Side-chain requirements of a minibinder against a bacterial cytidine deaminase

The starting design is a 92-residue minibinder modelled against cytidine deaminase from Pseudomonadota, which it meets with its second and third helices. All structures are computed, and every effect on binding described here comes from a calculated score of the interface, not from an experiment.

Target sequence: MSHELFEAAREAMARAYAPYSKFPVGAAIRADDGSVYVGANIENISFPQGWCAEPTAIGAMIMGGGSRIEEIAVIAEKLPLCTPCGGCRQKIAEFASADTRIYLCDDQGVQKTVTMAELLPYAFETDVIG

Starting design: GRREYYLRNPLYWAEQMAQFIVRMFGEPGFPRIEEGENEATIIFEAEPFGELYAAMAEIVENMAESLRERLPDLEVDIERDEDGNIYIRIVR

From helix 2, Met17 and Phe20 lie against the target's Phe47, while Gln16 and Arg23 hydrogen-bond to the target stretch from Ser46 to Gly50. Helix 3 follows the target loop from Pro19 to Phe23, where the binder's Asn62, Met63 and Ser66 bond to the backbone. The binder's Glu58 forms a salt bridge with target Lys78. Each variant is compared with the reference, the best design up to that point, and its mutations are kept only if it becomes the new reference.

1. Arg23 to Tyr in helix 2, with Ala55 to Leu in helix 3, is predicted to bind worse. Arg23 donates hydrogen bonds to the backbone of target Pro48 and Gly50, and Ala55 grazes target Phe23 and Leu79. The variant cannot be placed reliably, so lost bonds and added bulk both remain possible causes.

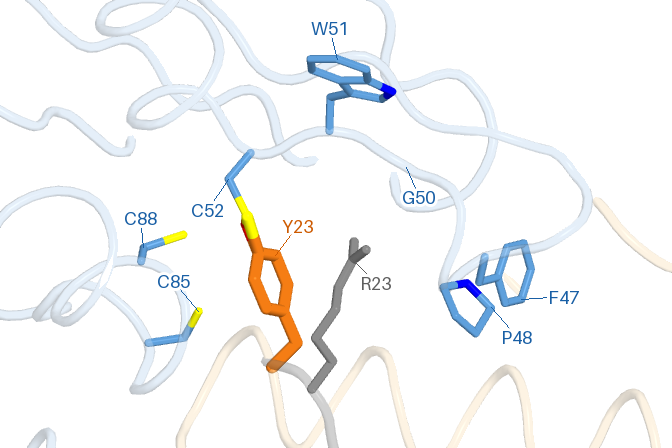
Arg23 to Tyr near target Pro48, Gly50 and Cys52, with the old side chain gray, the new one orange and target residues blue. Throughout, dashed lines are the polar contacts of just the one model drawn; the text goes by what most predictions agree on, which may be fewer bonds.

2. Met24 to Leu in helix 2 and Asn62 to Gln in helix 3 are together predicted to impair binding. Met24 only brushes target Cys85, whereas Asn62 bonds to the backbone of target Ser21 and rests against Lys22. A longer amide might overshoot that bond, but there is no dependable model of the complex to check.

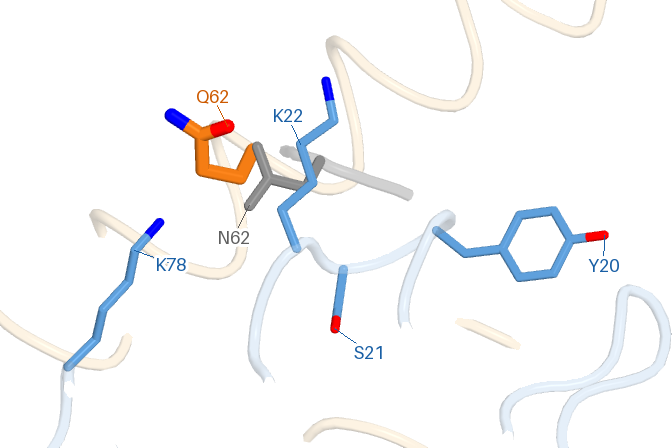
Asn62 to Gln beside target Tyr20, Ser21 and Lys22.

3. Ser66 to Ala in helix 3 is predicted to bind far better and becomes the reference. Alanine gives up hydrogen bonds to the backbone of target Pro19 and Tyr20 but stays against Tyr20, and the binder's Ala55 settles onto target Phe23. Plausibly the hydroxyl's bonds did not repay the cost of burying it, while a methyl group suits both the aromatic neighbour and the helix.

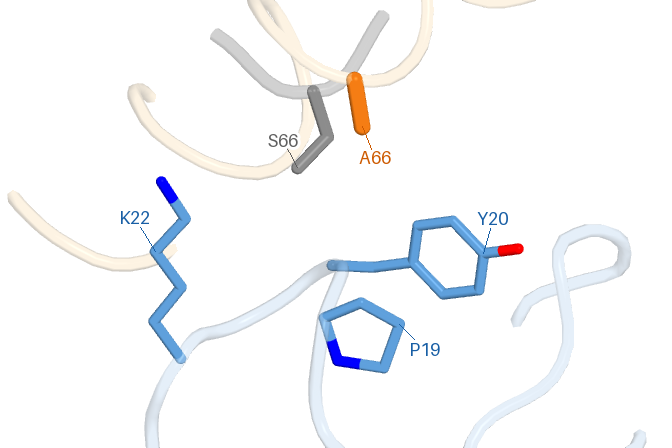
Ser66 to Ala beside target Pro19, Tyr20 and Lys22.

4. Gln19 to Ile in helix 2, with Leu52 to Met in helix 3, is predicted to be neutral. Isoleucine keeps the contact with target Pro48, and methionine reaches target Leu79 as well as Pro80. The binder's Tyr12 also gains a bond to target Ser46, yet these additions bring no net benefit.

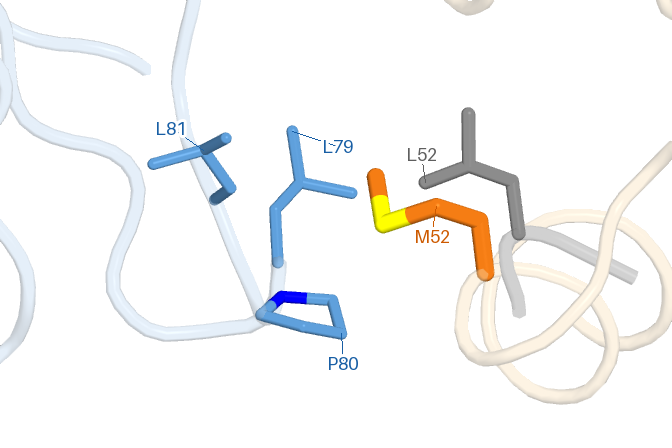
Leu52 to Met near target Leu79, Pro80 and Leu81.

5. The variant combining Met17 to Gln in helix 2 and Arg70 to Lys in helix 3 is far inferior by the score. Gln17 remains against target Phe47 and bonds to its backbone, while Lys70 touches target Tyr20 and Ile45 without arginine's bond to Tyr20. The binder's Gln16 and Gln19 both lose target Pro48. A polar amide may be a poor cover for the phenyl ring, although the lysine could share responsibility.

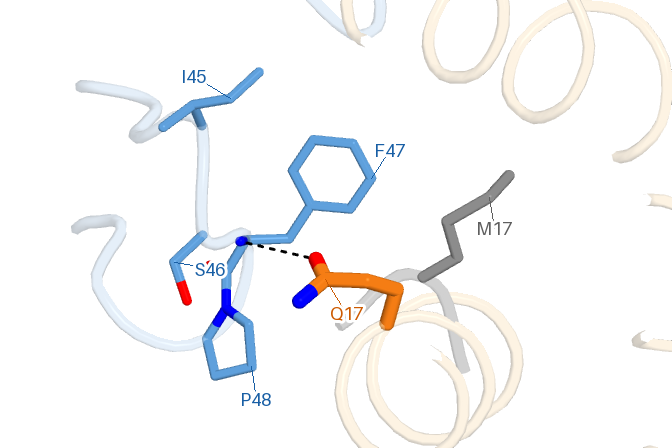
Met17 to Gln near target Ser46, Phe47 and Pro48.

6. Asn62 to Phe and Leu67 to Trp, both in helix 3, are predicted to be strongly deleterious. Phenylalanine cannot reproduce the bond to target Ser21, and tryptophan needs much more room than the leucine lying against target Phe47. Crowding is plausible, but the variant's placement is too uncertain to confirm it.

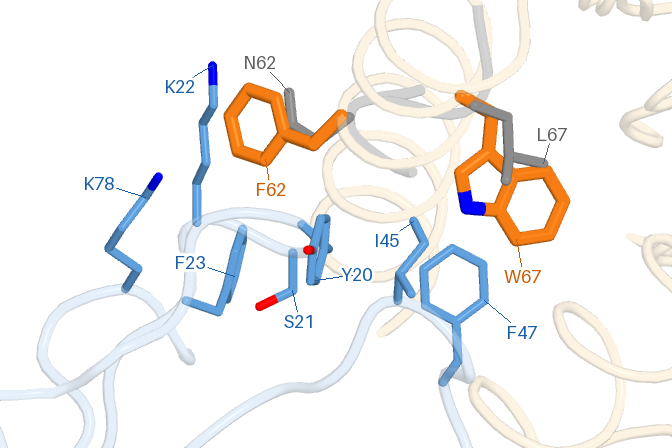
Asn62 to Phe and Leu67 to Trp, laid onto the reference pose near target Ser21, Lys22 and Phe47.

7. Tyr12 to Phe in helix 2, with Arg70 to Tyr in helix 3, leaves predicted binding about the same. Position 12 loses a marginal contact with target Ser46. Tyr70 stays against target Ile45 without bonding to Tyr20, which suggests that arginine's bond and charge are dispensable.

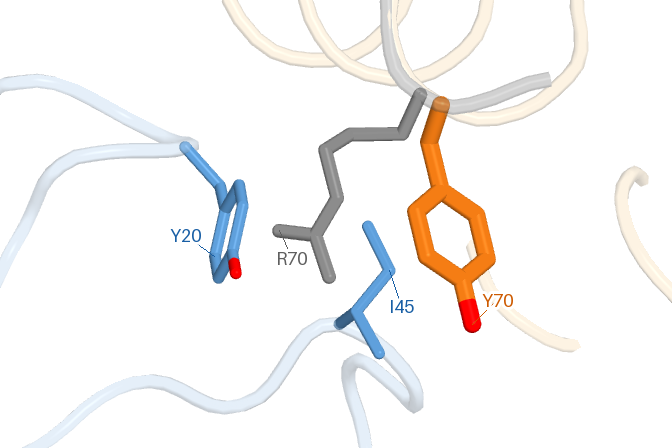
Arg70 to Tyr beside target Tyr20 and Ile45.

8. Ala55 to Trp in helix 3 is predicted to bind far worse. Alanine sits against target Phe23, whereas tryptophan lies across target Lys78, Leu79 and Pro80 and bonds to the Lys78 backbone. Meanwhile, the binder's Leu52 loses target Pro80 and its Glu58 loses target Phe23. The large ring apparently disturbs its neighbours' fit, a reading consistent with the leucine in variant 1.

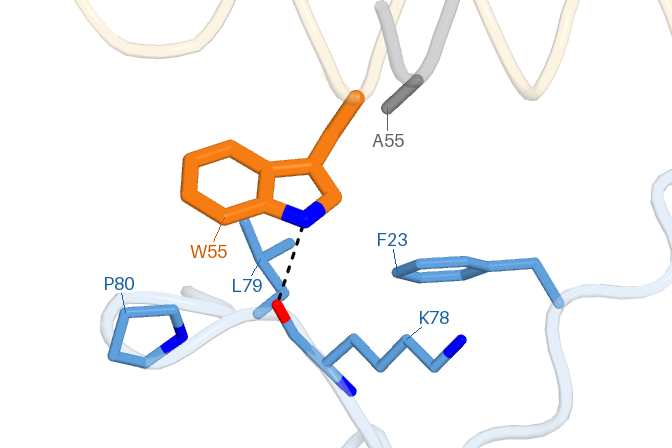
Ala55 to Trp among target Phe23, Lys78, Leu79 and Pro80.

9. Arg70 to Met in helix 3 is predicted to impair binding. Methionine touches target Tyr20 and Ile45 but cannot make arginine's hydrogen bond. Since tyrosine also lacks that bond and is tolerated in variant 7, the contacts do not fully explain the decline.

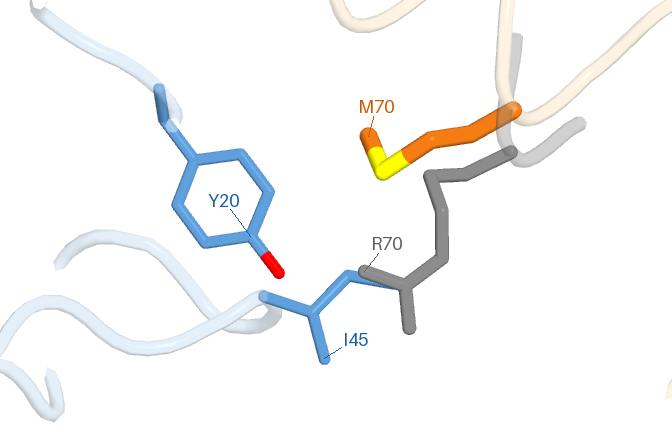
Arg70 to Met beside target Tyr20 and Ile45.

10. With Phe20 to Leu in helix 2 and Glu58 to Thr in helix 3, the design is predicted to bind much worse. In the reference, Phe20 spans target Ser21 and Phe47, and Glu58 lies against target Phe23 while pairing with Lys78. The mutations remove an aromatic surface and a charge at once, and no trustworthy pose emerges to distinguish their effects.

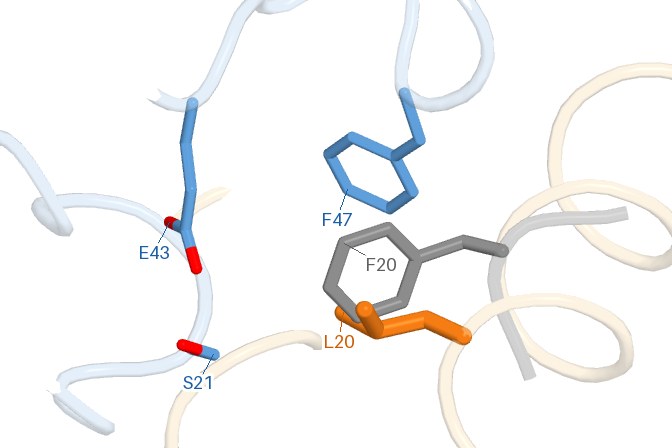
Phe20 to Leu near target Ser21, Glu43 and Phe47.

11. Gln19 to Phe in helix 2 is inferior by the score. Both side chains rest on target Pro48, so the contacts offer no explanation. Rings often stack well on proline, but here the predictions do not reward one.

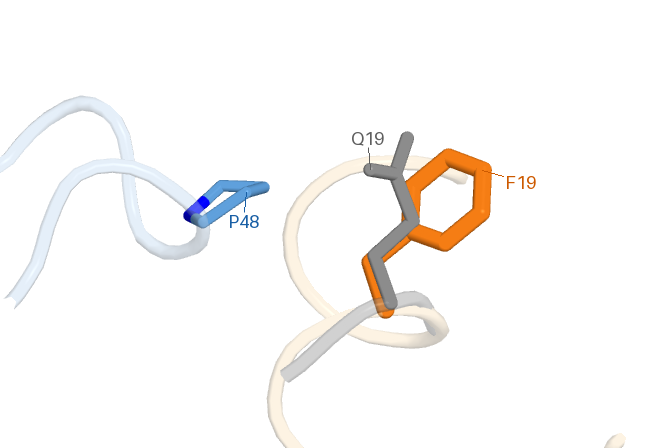
Gln19 to Phe beside target Pro48.

12. Met63 to Leu and Arg70 to His, both in helix 3, are predicted to improve binding, and this variant becomes the reference. Leu63 loses methionine's main-chain bond to target Tyr20 but nestles among Tyr20, Ser21 and Phe47. His70 retains target Ile45 without the bond to Tyr20. Branched leucine may fill the space between the aromatic rings more snugly, though neither mutation is tested alone.

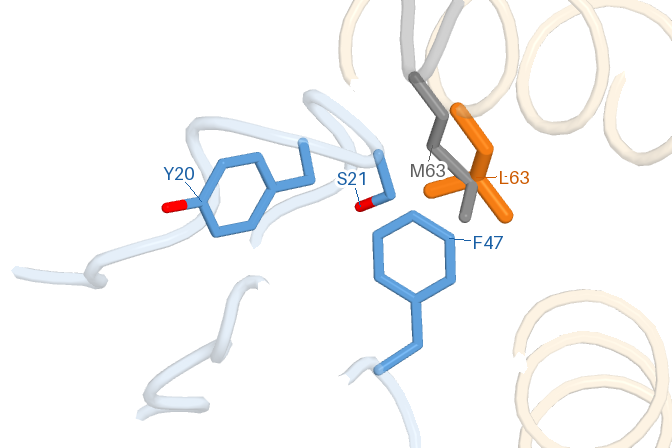
Met63 to Leu among target Tyr20, Ser21 and Phe47.

13. Phe30 to Tyr in a loop, with Leu67 to Met in helix 3, is predicted to be neutral. Position 30 loses a faint contact with target Asp127. Met67 covers target Phe47 as leucine does, while the binder's Met17 leaves that ring and its Trp13 gains target Ile45. A similarly sized hydrophobic residue seems acceptable at position 67.

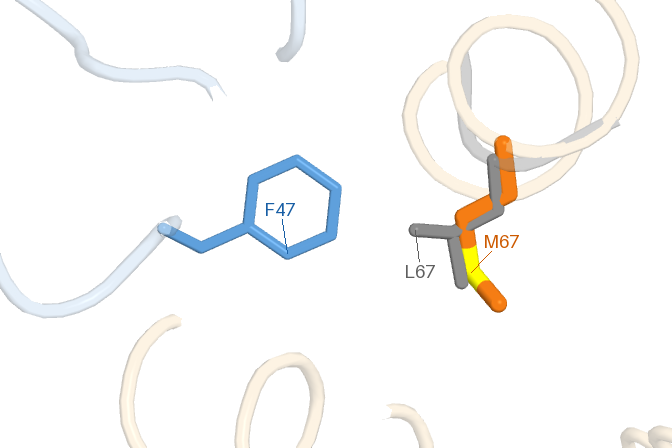
Leu67 to Met beside target Phe47.

14. Ala54 to Glu in helix 3 makes no appreciable difference to predicted binding. Neither residue has a persistent contact with the target, so the new charge presumably finds no partner there.

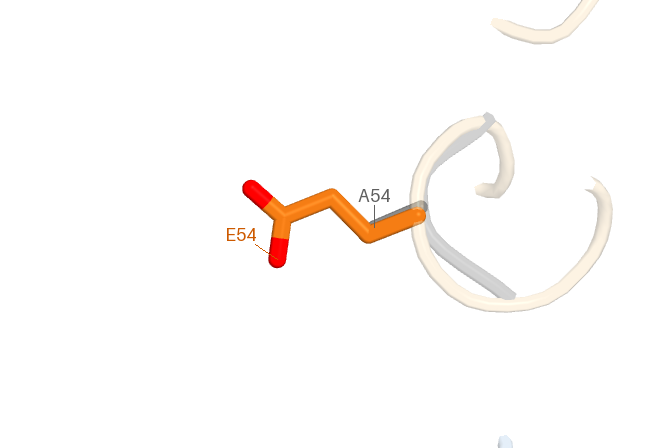
Ala54 to Glu, with no target residue close enough to be drawn.

15. Gln16 to Ser in helix 2, with Phe30 to Glu in the loop, is superior by the score and becomes the reference. Serine keeps target Pro48 but gives up glutamine's bonds to target Ser46 and the Phe47 backbone; the binder's Tyr12 now bonds to Ser46. Glu30 makes no lasting target contact. The smaller residue may ease the fit of helix 2, but an indirect contribution from the loop cannot be excluded.

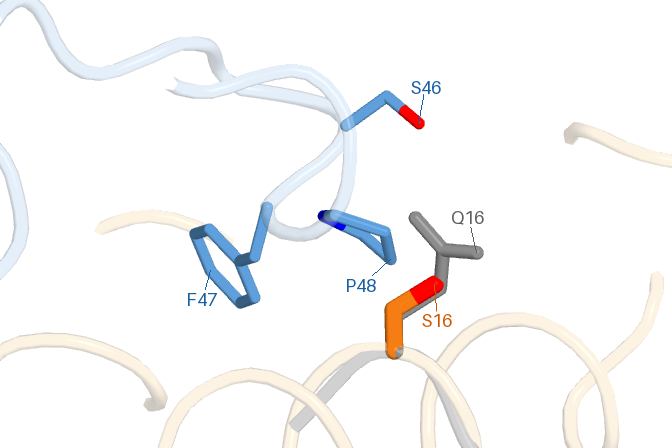
Gln16 to Ser near target Ser46, Phe47 and Pro48.

16. Leu52 to Phe and Leu63 to Ile, both in helix 3, are predicted to be deleterious. Phe52 still meets target Pro80, while Ile63 keeps target Tyr20 and Phe47, gains a main-chain bond to Tyr20 and loses Ser21. The binder shifts, and despite new contacts elsewhere, its Arg23 loses target Pro48, Gly50 and Cys52. Isoleucine's branch near the backbone, or the bulkier ring, may force this rearrangement.

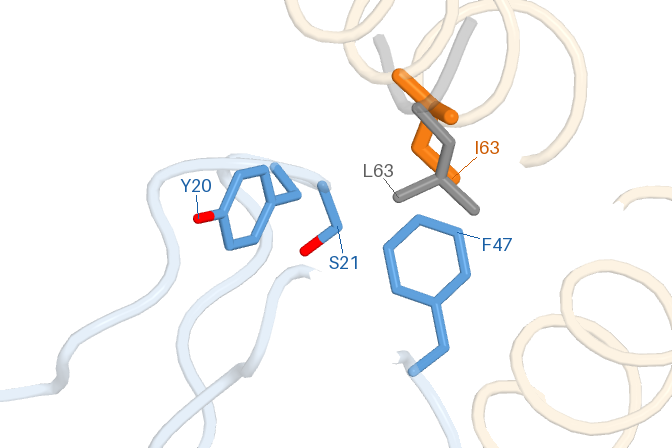
Leu63 to Ile among target Tyr20, Ser21 and Phe47.

17. Met24 to Phe in helix 2 is predicted to bind about as well as the reference. Methionine scarcely reaches target Phe23, whereas the ring contacts target Phe23, Val25 and Leu79. There appears to be room here, but filling it brings no clear gain.

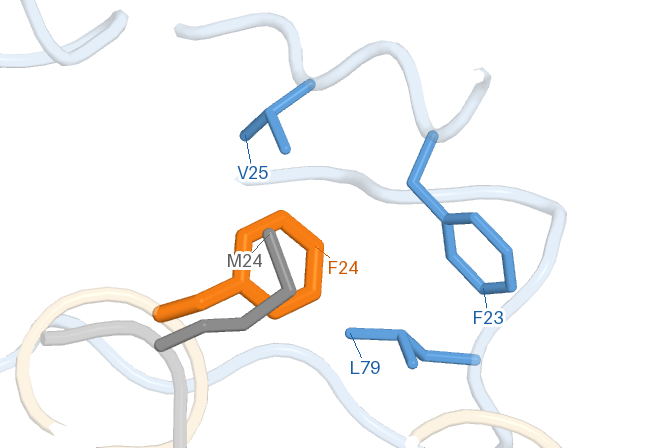
Met24 to Phe near target Phe23, Val25 and Leu79.

18. Leu7 to Phe in helix 1, with Leu52 to Asn in helix 3, is predicted to be neutral. Position 7 stays clear of the target, and asparagine retains only a trace of leucine's contact with target Pro80. Taken with variant 4, this suggests that contact at position 52 contributes little.

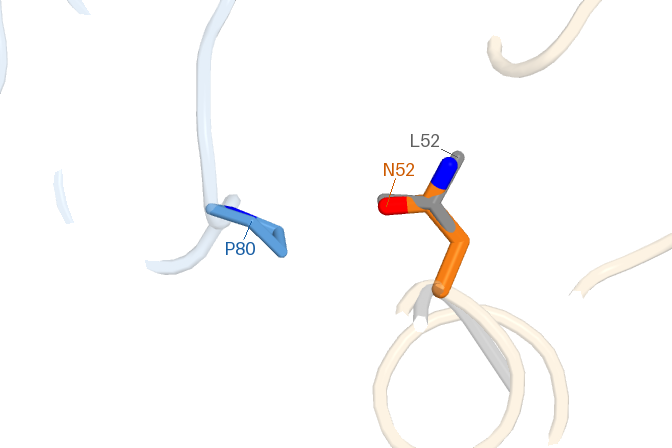
Leu52 to Asn beside target Pro80.

19. Ile59 to Arg and Asn62 to Gln, both in helix 3, are predicted to impair binding severely. Ile59 lies against target Ser21 and Phe23, where a long, charged side chain would probably be hard to bury. No reliable pose is found, as with every variant that replaces Asn62, although each of those carries a second mutation.

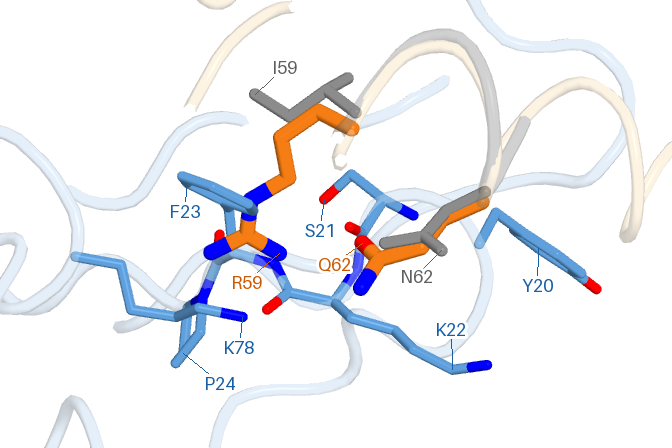
Ile59 to Arg and Asn62 to Gln, laid onto the reference pose near target Ser21, Lys22 and Phe23.

The best design overall is variant 15, which carries Gln16 to Ser, Phe30 to Glu, Met63 to Leu, Ser66 to Ala and Arg70 to His. It is predicted to bind far better than the starting design, and its interface is modelled with confidence.

Final design: GRREYYLRNPLYWAESMAQFIVRMFGEPGEPRIEEGENEATIIFEAEPFGELYAAMAEIVENLAEALREHLPDLEVDIERDEDGNIYIRIVR

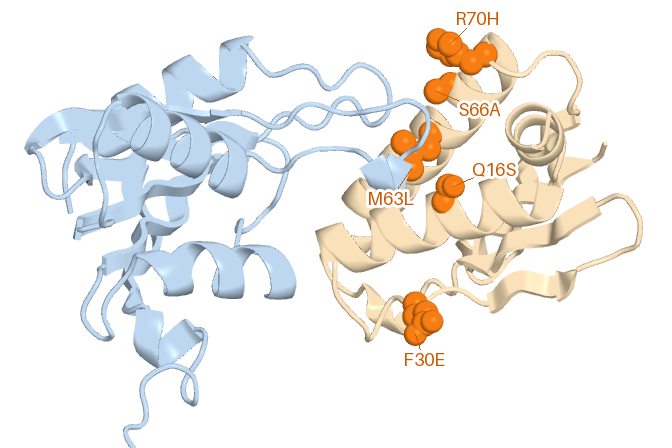
The final complex, with the target pale blue, the binder pale orange and the side chains that differ from the start as orange spheres.

Against this target, the predictions favor close hydrophobic cover of Phe47, supplied by the binder's Met17, Phe20, Leu63 and Leu67, and of target Phe23, supplied by the binder's Ala55 and Ile59. They favor small side chains at binder positions 55 and 66, with alanine against target Tyr20 giving the clearest single gain. Ser16 and His70 are also favored, though each only as part of a pair. The binder's polar contacts to preserve are Arg23 to the backbone of target Pro48 and Gly50, Asn62 to that of target Ser21, and Glu58 to target Lys78, again on evidence from paired mutations.

The predictions argue against tryptophan at binder position 55, phenylalanine at 19 and methionine at 70 and, less certainly, against polar residues at 17 or 59 and a large ring at 67. Peripheral positions such as 7 and 54 appear to offer little. Across the series, the predictions favor side chains that fit the available space over those that simply add contacts or hydrogen bonds.